# Reading an antibody interface with prefoldin subunit beta

The starting design is an antibody Fv lying along helices of its target, an archaeal prefoldin subunit beta.

Target sequence: MDLNLTPYLQEKLKQAQTIQQQLESVISQRYQFDLKVKEISKTLEELGKLEEGSGVFKSVGSILIPVKDVNLLKKELEEEKETLEVRIRTLEKQQKMLEDKYKEIQEEFSKAYGKGQSG

Starting design: VH: EVQLVESGGGLVKPGGSLRLSCAASGFTFSDAWMNWVRQAPGKGLEWVGRIENKANNYPTDYAAPVKGRFTISRDDSKNTLYLQMNSLKSEDTAVYYCTTPPIAGSSGLLGFYWGQGTLVTVSS VL: QSVLTQPPSVSGAPGQRVTISCTGSSSNSGGIVSVYWYQQLPGTAPKLIIYGSNNRPSGVPDRFSASKSGPSASLAITGLQAEDEADYYCQSNDFLSFYHAVFGTGTKVTVL

Predicted structure:
């Protein structure tokens, strides 16, 4: 059963739906970056356990390439991790802003109906 | 690795009280929104309530059947979520799960990680 | 009160495709914006297999997929395997109650 919404509230509902889709995109991206950071952290931990001269390979696309300089690999991994952590912090800020906008719309519906659609 | 372990379930008479705990590890607990979900034997899943994170100063929200009887709290120094259940009824008999989203502050996704559950039986 | 309706059961032979519908009631105003899907193997806790319209958590095979159209969402399992036999739940959020979770009625998948 459809709501009898004013044109103003219909537009706010569309905005809320868009915000919800944006929140899910941000959350999905944060999840993927968090997984990569954890993977890099585990890799760095295992590299720190290796004896000098152990064979190490890294994946570049679909192929494995032997690593000649393990210290350079560690540096590259640390830089990648730092980049991902910056991206995660940016996404955290975006998520907070989107959540705040969503709450504002929720409050407008609550005011219009006293206690929202549930009643 | 993320782990959630519920405890405190048991047999209780109608009108009684019980407190459940959920021990969390493998993530920054104070950043996470936490939820309780229950499942009556042989039935489907039912959301019970939520508590938001430290940054939002811990607001709570509850499903209508439990509002006023159940209280969700947390102790971030112990990485522990709690569910205080008062005035228990036979329809509260269920396995209770704690759940959390994959990333702190997730407002739309409740059940990315789940504990194993703890059984609460409310019977005379 | 919002309800997400699912068929009680679906079945398929190994290797086949099955689909599970998830339909919002009229009280679920604004339609289904985001749908999450959970698999629950017998005696175990639910496991998230789809979040947001069609994203899979790490470790969930790509033979699980989801879609939505209007008031309905659908989970598809292709290449059906014996280990897919489980209960499946959809979940959405009630917009007006600020993310109150609403679970579907559940569907048992049987592998013939």
């Amino acid at each position: 059963m459809d709501l009898n919404l004013t044109p103003y509230l219909q537009e706010k509902l569309k905005q809320a739906q868009t915000i919800q889709q944006q929140l899910e995109s941000v959350i999905s991206q944060r999840y993927q970056f968090d997984l990569k950071v954890k993977e890099i952290s585990k890799t760095l931990e295992e590299l720190g356990k290796l004896e000098e001269g152990s064979g190490v390979f890294k994946s570049v696309g679909s192929i494995l390439i032997p690593v000649k300089d393990v210290n350079l690999l560690k540096k590259e991994l640390e830089e990648e991790k730092e980049t991902l952590e910056v991206r995660i912090r940016t996404l955290e800020k975006q998520q907070k802003m989107l959540e705040d906008k969503y709450k504002e719309i929720q409050e407008e519906f609550s005011k219009a109906y006293g206690k929202g659609q549930s009643g | 690795e993320v782990q959630l372990v519920e405890s405190g379930g048991g047999l209780v008479k109608p009108g009684g009280s019980l407190r459940l705990s959920c021990a969390a590890s493998g993530f920054t607990f104070s950043d996470a929104w936490m939820n309780w979900v229950r499942q009556a034997p042989g039935k489907g899943l039912e959301w019970v309530g939520r508590i938001e994170n430290k940054a939002n100063n811990y607001p709570t929200d509850y499903a209508a059947p439990v509002k006023g009887r159940f209280t969700i709290s947390r102790d971030d120094s112990k990485n522990t979520l709690y569910l205080q259940m008062n005035s228990l009824k036979s329809e509260d008999t269920a396995v209770y799960y704690c759940t959390t989203p994959p990333i702190a502050g997730s407002s739309g996704l409740l059940g990315f990680y789940w504990g194993q559950g703890t059984l609460v039986t409310v019977s005379s | 009160q919002s309800v997400l309706t699912q068929p009680p059961s679906v079945s398929g032979a190994p290797g086949q495709r099955v689909t599970i519908s998830c339909t919002g009631s009229s009280s679920n105003s604004g339609g289904i914006v985001s749908v999450y899907w959970y698999q629950q193997l017998p005696g175990t806790a639910p496991k998230l297999i789809i979040y947001g319209s069609n994203n899979r958590p790490s470790g969930v095979p790509d033979r699980f997929s989801a879609s939505k159209s209007g008031p309905s969402a659908s989970l598809a399992i292709t290449g059906l395997q014996a280990e897919d036999e489980a209960d499946y739940y959809c979940q959405s959020n009630d917009f007006l109650s600020f993310y109150h979770a609403v679970f579907g009625t559940g569907t048992k998948v049987t592998v013939l």

Numbering is sequential along each chain. Antibody residues carry VH or VL, and unmarked residues belong to the target. All structures and binding outcomes here come from computer prediction, not experiment.

In CDR-H3, VH Ile103 rests against Arg30 and Tyr31, while nearby backbone hydrogen-bonds to Gln95 and Glu99. CDR-L1 runs past Gln17, Gln20 and Glu24, and in CDR-L3, VL Phe95 nestles among Leu13, Ala16, Tyr102 and Phe109. Each design is compared with the baseline, the best one so far.

## 1. VL G30R and VL S58R

VL Gly30 in CDR-L1 hydrogen-bonds through the backbone to Gln17, as VL Ser58 in CDR-L2 does to Tyr31. Are two arginines harmful or helpful?

Prediction: Helpful, apparently, and this becomes the baseline.

VL Arg30 keeps its bond and lies against Leu5 and Leu13, while VL Arg58 just reaches Glu39. Arginine's long stem may add nonpolar contact, though neither mutation can be credited alone.

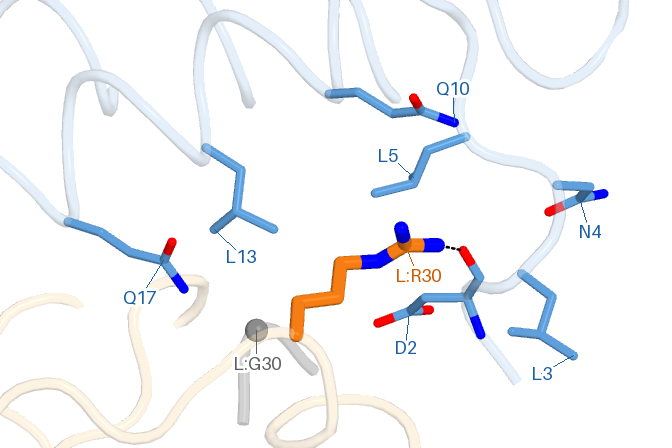
VL G30R near Leu5, Leu13 and Gln17, with the old side chain gray, the new one orange and target residues blue. Dashes in these pictures mark polar contacts in a single prediction; a bond that most other predictions lack is treated as absent in the text.

## 2. VL R30S and VL Y99R

VL Arg30 contacts Leu5, Leu13 and Gln17, while VL Tyr99 in CDR-L3 now has no consistent partner. With serine and arginine respectively, is binding tightened or loosened?

Prediction: Seemingly neither, so the baseline stays.

VL Ser30 only grazes Leu13 and Gln17, and VL Arg99 brushes Tyr102. The antibody shifts, and new contacts with Glu24 and Leu3 may offset the losses. Arginine at VL 30 thus looks dispensable here.

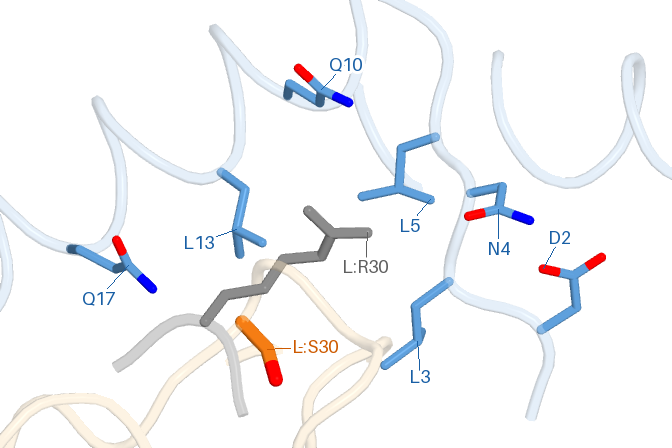
VL R30S beside Leu5, Leu13 and Gln17.

## 3. VH G105V and VL Y36K

VH Gly105 in CDR-H3 skims Gln95 and Glu99, and VL Tyr36 in CDR-L1 skims Glu24. Is this variant better, worse or the same?

Prediction: Worse, and it is set aside.

VH Val105 meets Ile27 and VL Lys36 forms a salt bridge with Glu24. However, CDR-L2 loses backbone bonds to that glutamate, and VH Ile103 leaves Tyr31. The new contacts may not repay those displaced.

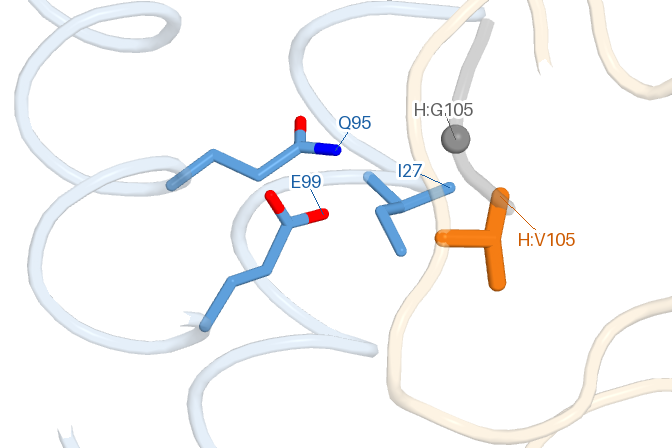
VH G105V with Ile27, Gln95 and Glu99.

## 4. VL V33T, Y36L, Y51G and F98Q

VL Val33 rests on Gln17, Gln20 and Gln21, and VL Tyr36 grazes Glu24. Framework residue VL Tyr51 covers Ser28 and Tyr31, while VL Phe98 in CDR-L3 meets Gln106. Should this combination be avoided?

Prediction: Yes, binding drops sharply. The baseline stays.

The antibody can no longer be placed reliably, so there are no new contacts to read. Removing three aromatic rings plausibly strips away too much packing surface.

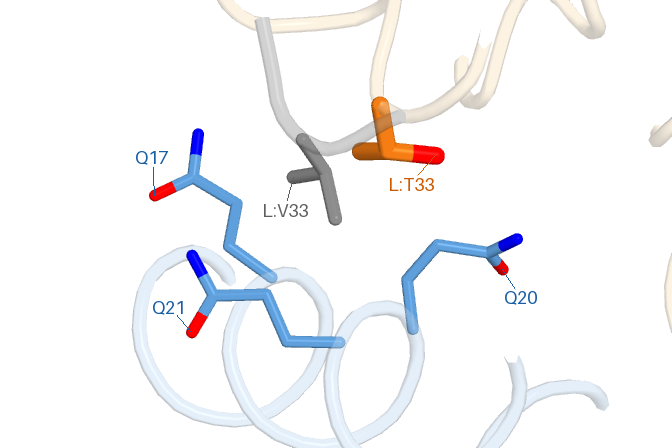
VL V33T with Gln17, Gln20 and Gln21.

## 5. VH A104E and VL S34H

VH Ala104 in CDR-H3 makes a backbone hydrogen bond to Gln95, and VL Ser34 in CDR-L1 hydrogen-bonds to Glu24. Which direction does binding move?

Prediction: Nowhere; it stays about flat, and neither mutation is kept.

VH Glu104 retains the backbone bond and adds a salt bridge to Arg30, while VL His34 leans on Glu24. Pairing charges costs them contact with water, which may cancel the benefit.

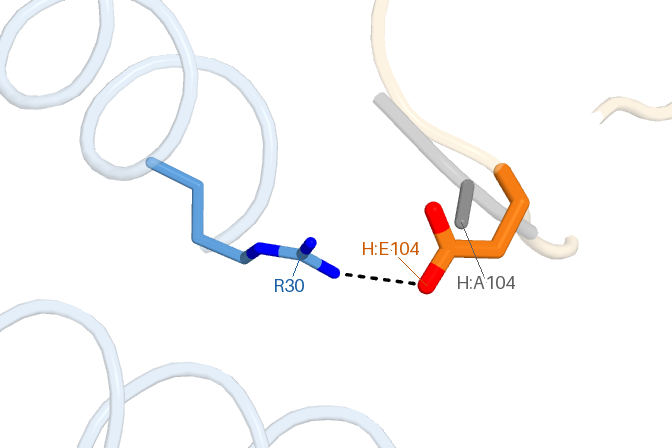
VH A104E beside Arg30.

## 6. VL Y51W and VL F98W

VL Tyr51 lies against Ser28 and Tyr31, and VL Phe98 against Gln106. Do two tryptophans enhance binding?

Prediction: Yes, they enhance it, and both enter the baseline.

VL Trp51 covers Glu24 and Ser28, and VL Trp98 covers Tyr102 and Lys103. CDR-L1 also gains contacts with Ala16, Gln17 and Gln20. The broader rings may seat VL more snugly along the helices, though their shares are unknown.

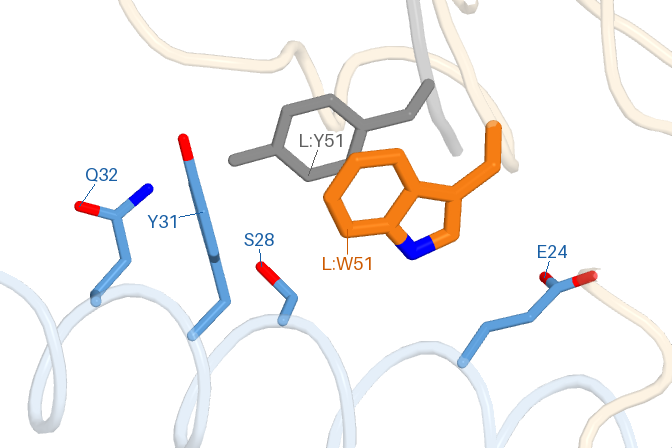
VL Y51W with Glu24, Ser28 and Tyr31.

## 7. VH P102L and VH L109Y

In CDR-H3, VH Pro102 lightly touches Ile27 and Tyr31, and VH Leu109 has no regular contact. Is enlarging both harmful or helpful?

Prediction: Harmful, apparently. The baseline holds.

VH Leu102 reaches Tyr31 and VH Tyr109 reaches Ile27, but the antibody moves and CDR-L1 gives up contacts with Ala16, Gln17 and Gln20. Bulk at one end may lever the other end away.

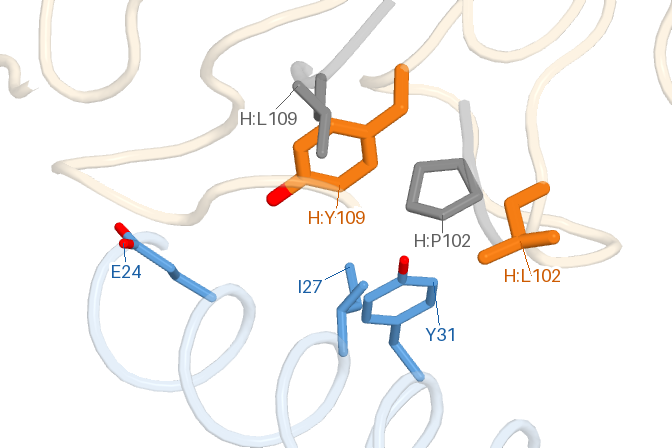
VH P102L and VH L109Y near Glu24, Ile27 and Tyr31.

## 8. VL R30N and VL L96T

VL Arg30 now rests on Leu5. In CDR-L3, VL Leu96 sits against Phe109 and Tyr113, its backbone bonded to Gln106. With smaller polar residues, is binding tightened or loosened?

Prediction: Loosened, by the look of it, so both are dropped.

VL Asn30 makes only glancing contacts, and VL Thr96 has no stable partner. Since design 2 tolerates serine at VL 30, losing leucine's fit against the aromatic rings is the likelier cause.

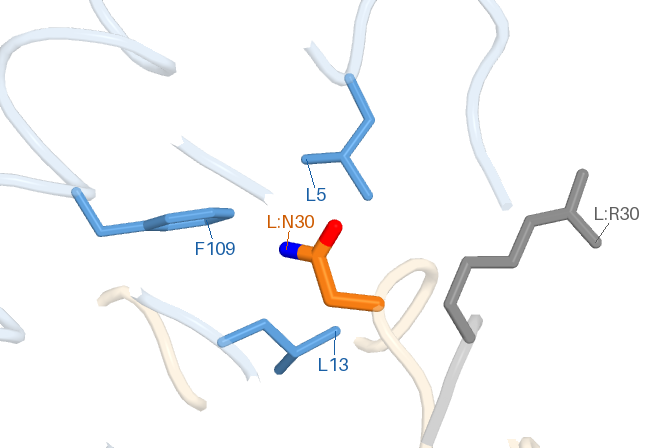
VL R30N near Leu5, Leu13 and Phe109, with the old binder overlaid on the new pose.

## 9. VL W51H and VL R58I

VL Trp51 covers Glu24 and Ser28. In this baseline, VL Arg58 lies on Leu35, forms a salt bridge with Glu39 and bonds through its backbone to Tyr31. Is the variant better, worse or the same?

Prediction: Much worse, leaving the baseline unchanged.

VL His51 hardly reaches Glu24 and Ser28, VL Ile58 merely brushes Leu35, and the antibody shifts. Shrinking the ring while removing the charge probably weakens two supports along one helix.

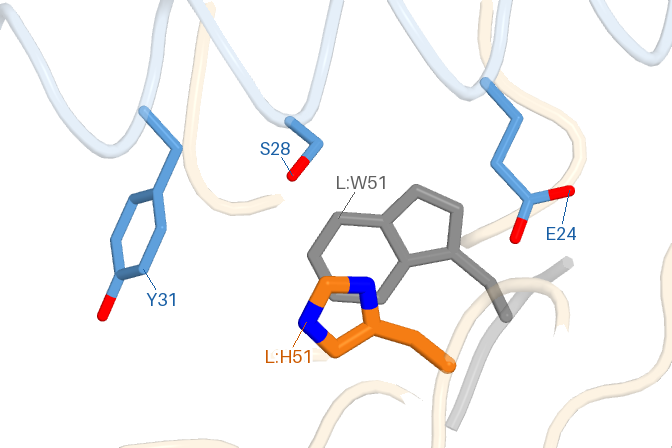
VL W51H with Glu24, Ser28 and Tyr31.

## 10. VL S29Y and VL L96Y

VL Ser29 in CDR-L1 has no lasting contact, whereas VL Leu96 engages Gln106, Phe109 and Tyr113. Should tyrosines here be avoided?

Prediction: Yes, as a pair; binding drops and the baseline stays.

VL Tyr29 finds no partner, and VL Tyr96 keeps only Phe109 as the pose changes. With threonine also appearing in a losing design, VL 96 seems to suit leucine's size and shape.

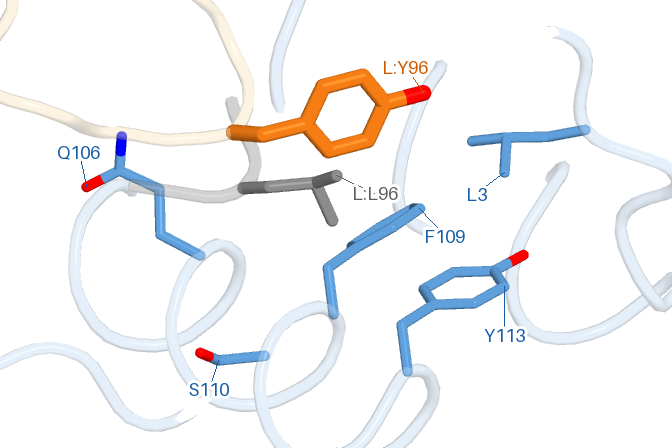
VL L96Y with Gln106, Phe109 and Tyr113.

## 11. VH S107E and VL G31R

VH Ser107 in CDR-H3 grazes Ile27 and Glu99, and VL Gly31 in CDR-L1 has a backbone bond to Gln17. Which direction does binding move?

Prediction: Downward, so neither is carried forward.

VH Glu107 sits close to Glu99, where like charges probably repel, and CDR-H3 loses contacts with Ile27 and Gln95. VL Arg31 only skims Gln17, so it may share the blame.

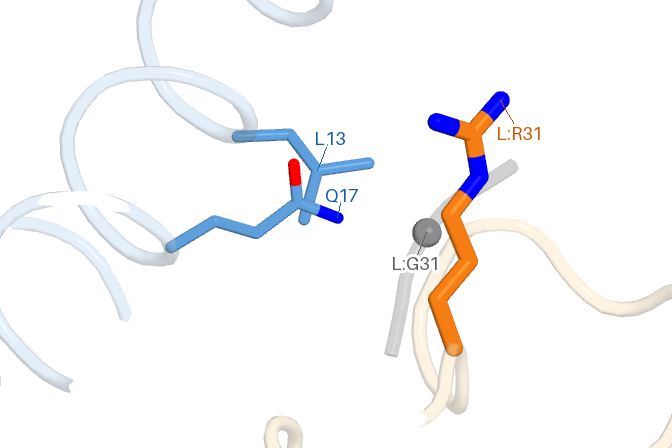
VL G31R beside Leu13 and Gln17.

## 12. VH S106D and VL S97D

VH Ser106 in CDR-H3 rests on Glu99 and bonds to it through the backbone. VL Ser97 in CDR-L3 brushes Gln106. Do two aspartates enhance binding?

Prediction: No, they reduce it. The baseline remains.

VH Asp106 keeps only the backbone bond, VL Asp97 makes no dependable contact, and CDR-L1 loses contacts as the antibody moves. Again, an acid near Glu99 is a plausible culprit.

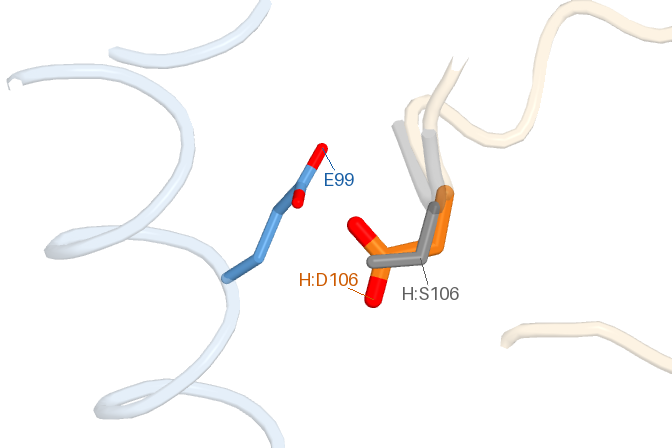
VH S106D beside Glu99.

## 13. VL S34L and VL W98Q

VL Ser34 now sits against Gln20, and VL Trp98 against Tyr102 and Lys103. Is this pair harmful or helpful?

Prediction: Harmful, apparently, and it is discarded.

VL Leu34 touches Gln20 and Glu24, but VL Trp51 loses Glu24, and VL Gln98 scarcely reaches Gln106. Glutamine at VL 98 also appears in design 4, suggesting that the position prefers a nonpolar side chain.

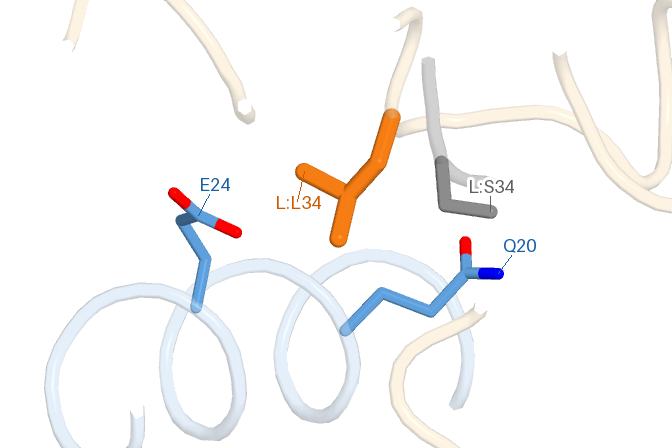
VL S34L with Gln20 and Glu24.

## 14. VH I103S with VL N28D, G31L and W98I

VH Ile103 lies against Ile27 and Arg30. VL Asn28 in CDR-L1 has no steady partner, VL Gly31 bonds to Gln17, and VL Trp98 covers Tyr102 and Lys103. Is binding tightened or loosened?

Prediction: Tightened, by the look of it, making this the baseline.

VH Ser103 hydrogen-bonds to Arg30 and Gln95, and VL Leu31 tucks among Leu3, Leu13 and Phe109. VL Ile98 rests on Gln106, while VL Asp28 grazes Leu3. A hydroxyl among polar groups and a leucine in a greasy patch are plausible gains, but neither is tested alone.

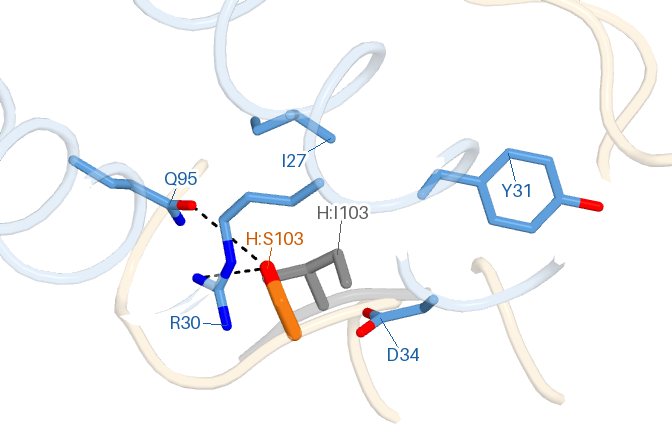
VH I103S with Ile27, Arg30 and Gln95.

## What this target wants

Design 14 is the best overall, predicted to bind far better than the start, with moderate confidence in its interface. It carries VH I103S and VL N28D, G30R, G31L, Y51W, S58R and F98I.

Final design: VH: EVQLVESGGGLVKPGGSLRLSCAASGFTFSDAWMNWVRQAPGKGLEWVGRIENKANNYPTDYAAPVKGRFTISRDDSKNTLYLQMNSLKSEDTAVYYCTTPPSAGSSGLLGFYWGQGTLVTVSS VL: QSVLTQPPSVSGAPGQRVTISCTGSSSDSRLIVSVYWYQQLPGTAPKLIIWGSNNRPRGVPDRFSASKSGPSASLAITGLQAEDEADYYCQSNDFLSIYHAVFGTGTKVTVL

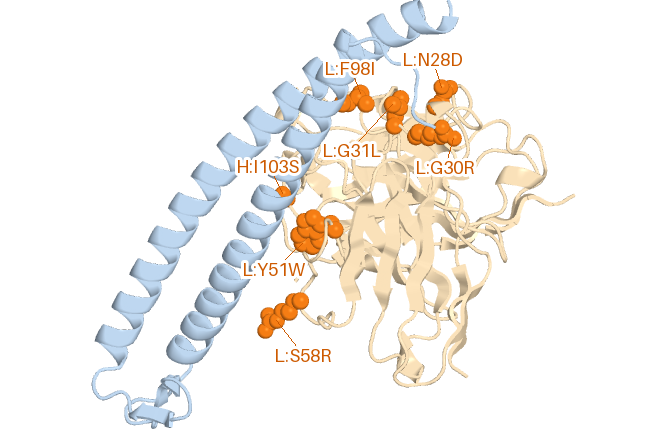
The final complex, with the target pale blue, the binder pale orange and side chains changed from the start as orange spheres.

Mutations always come in groups here, so preferences at single positions are inferences. The predictions favor nonpolar side chains on the patch formed by Leu3, Leu13, Tyr102, Phe109 and Tyr113, supplied by VL Leu31, VL Phe95 and VL Leu96. Beside them, VL 98 accepts tryptophan or isoleucine.

Along the helix from Glu24 to Glu39, they favor a large aromatic at VL 51 and arginine at VL 58. In CDR-H3, they favor small residues that hydrogen-bond to Arg30, Gln95 and Glu99, including VH Ser103, VH Ser106 and VH Ser107.

They disfavor acids near Glu99, added bulk at VH 102 and 109 together, smaller residues at VL 51, threonine or tyrosine at VL 96, and glutamine at VL 98. A new salt bridge alone is no assurance of better predicted binding.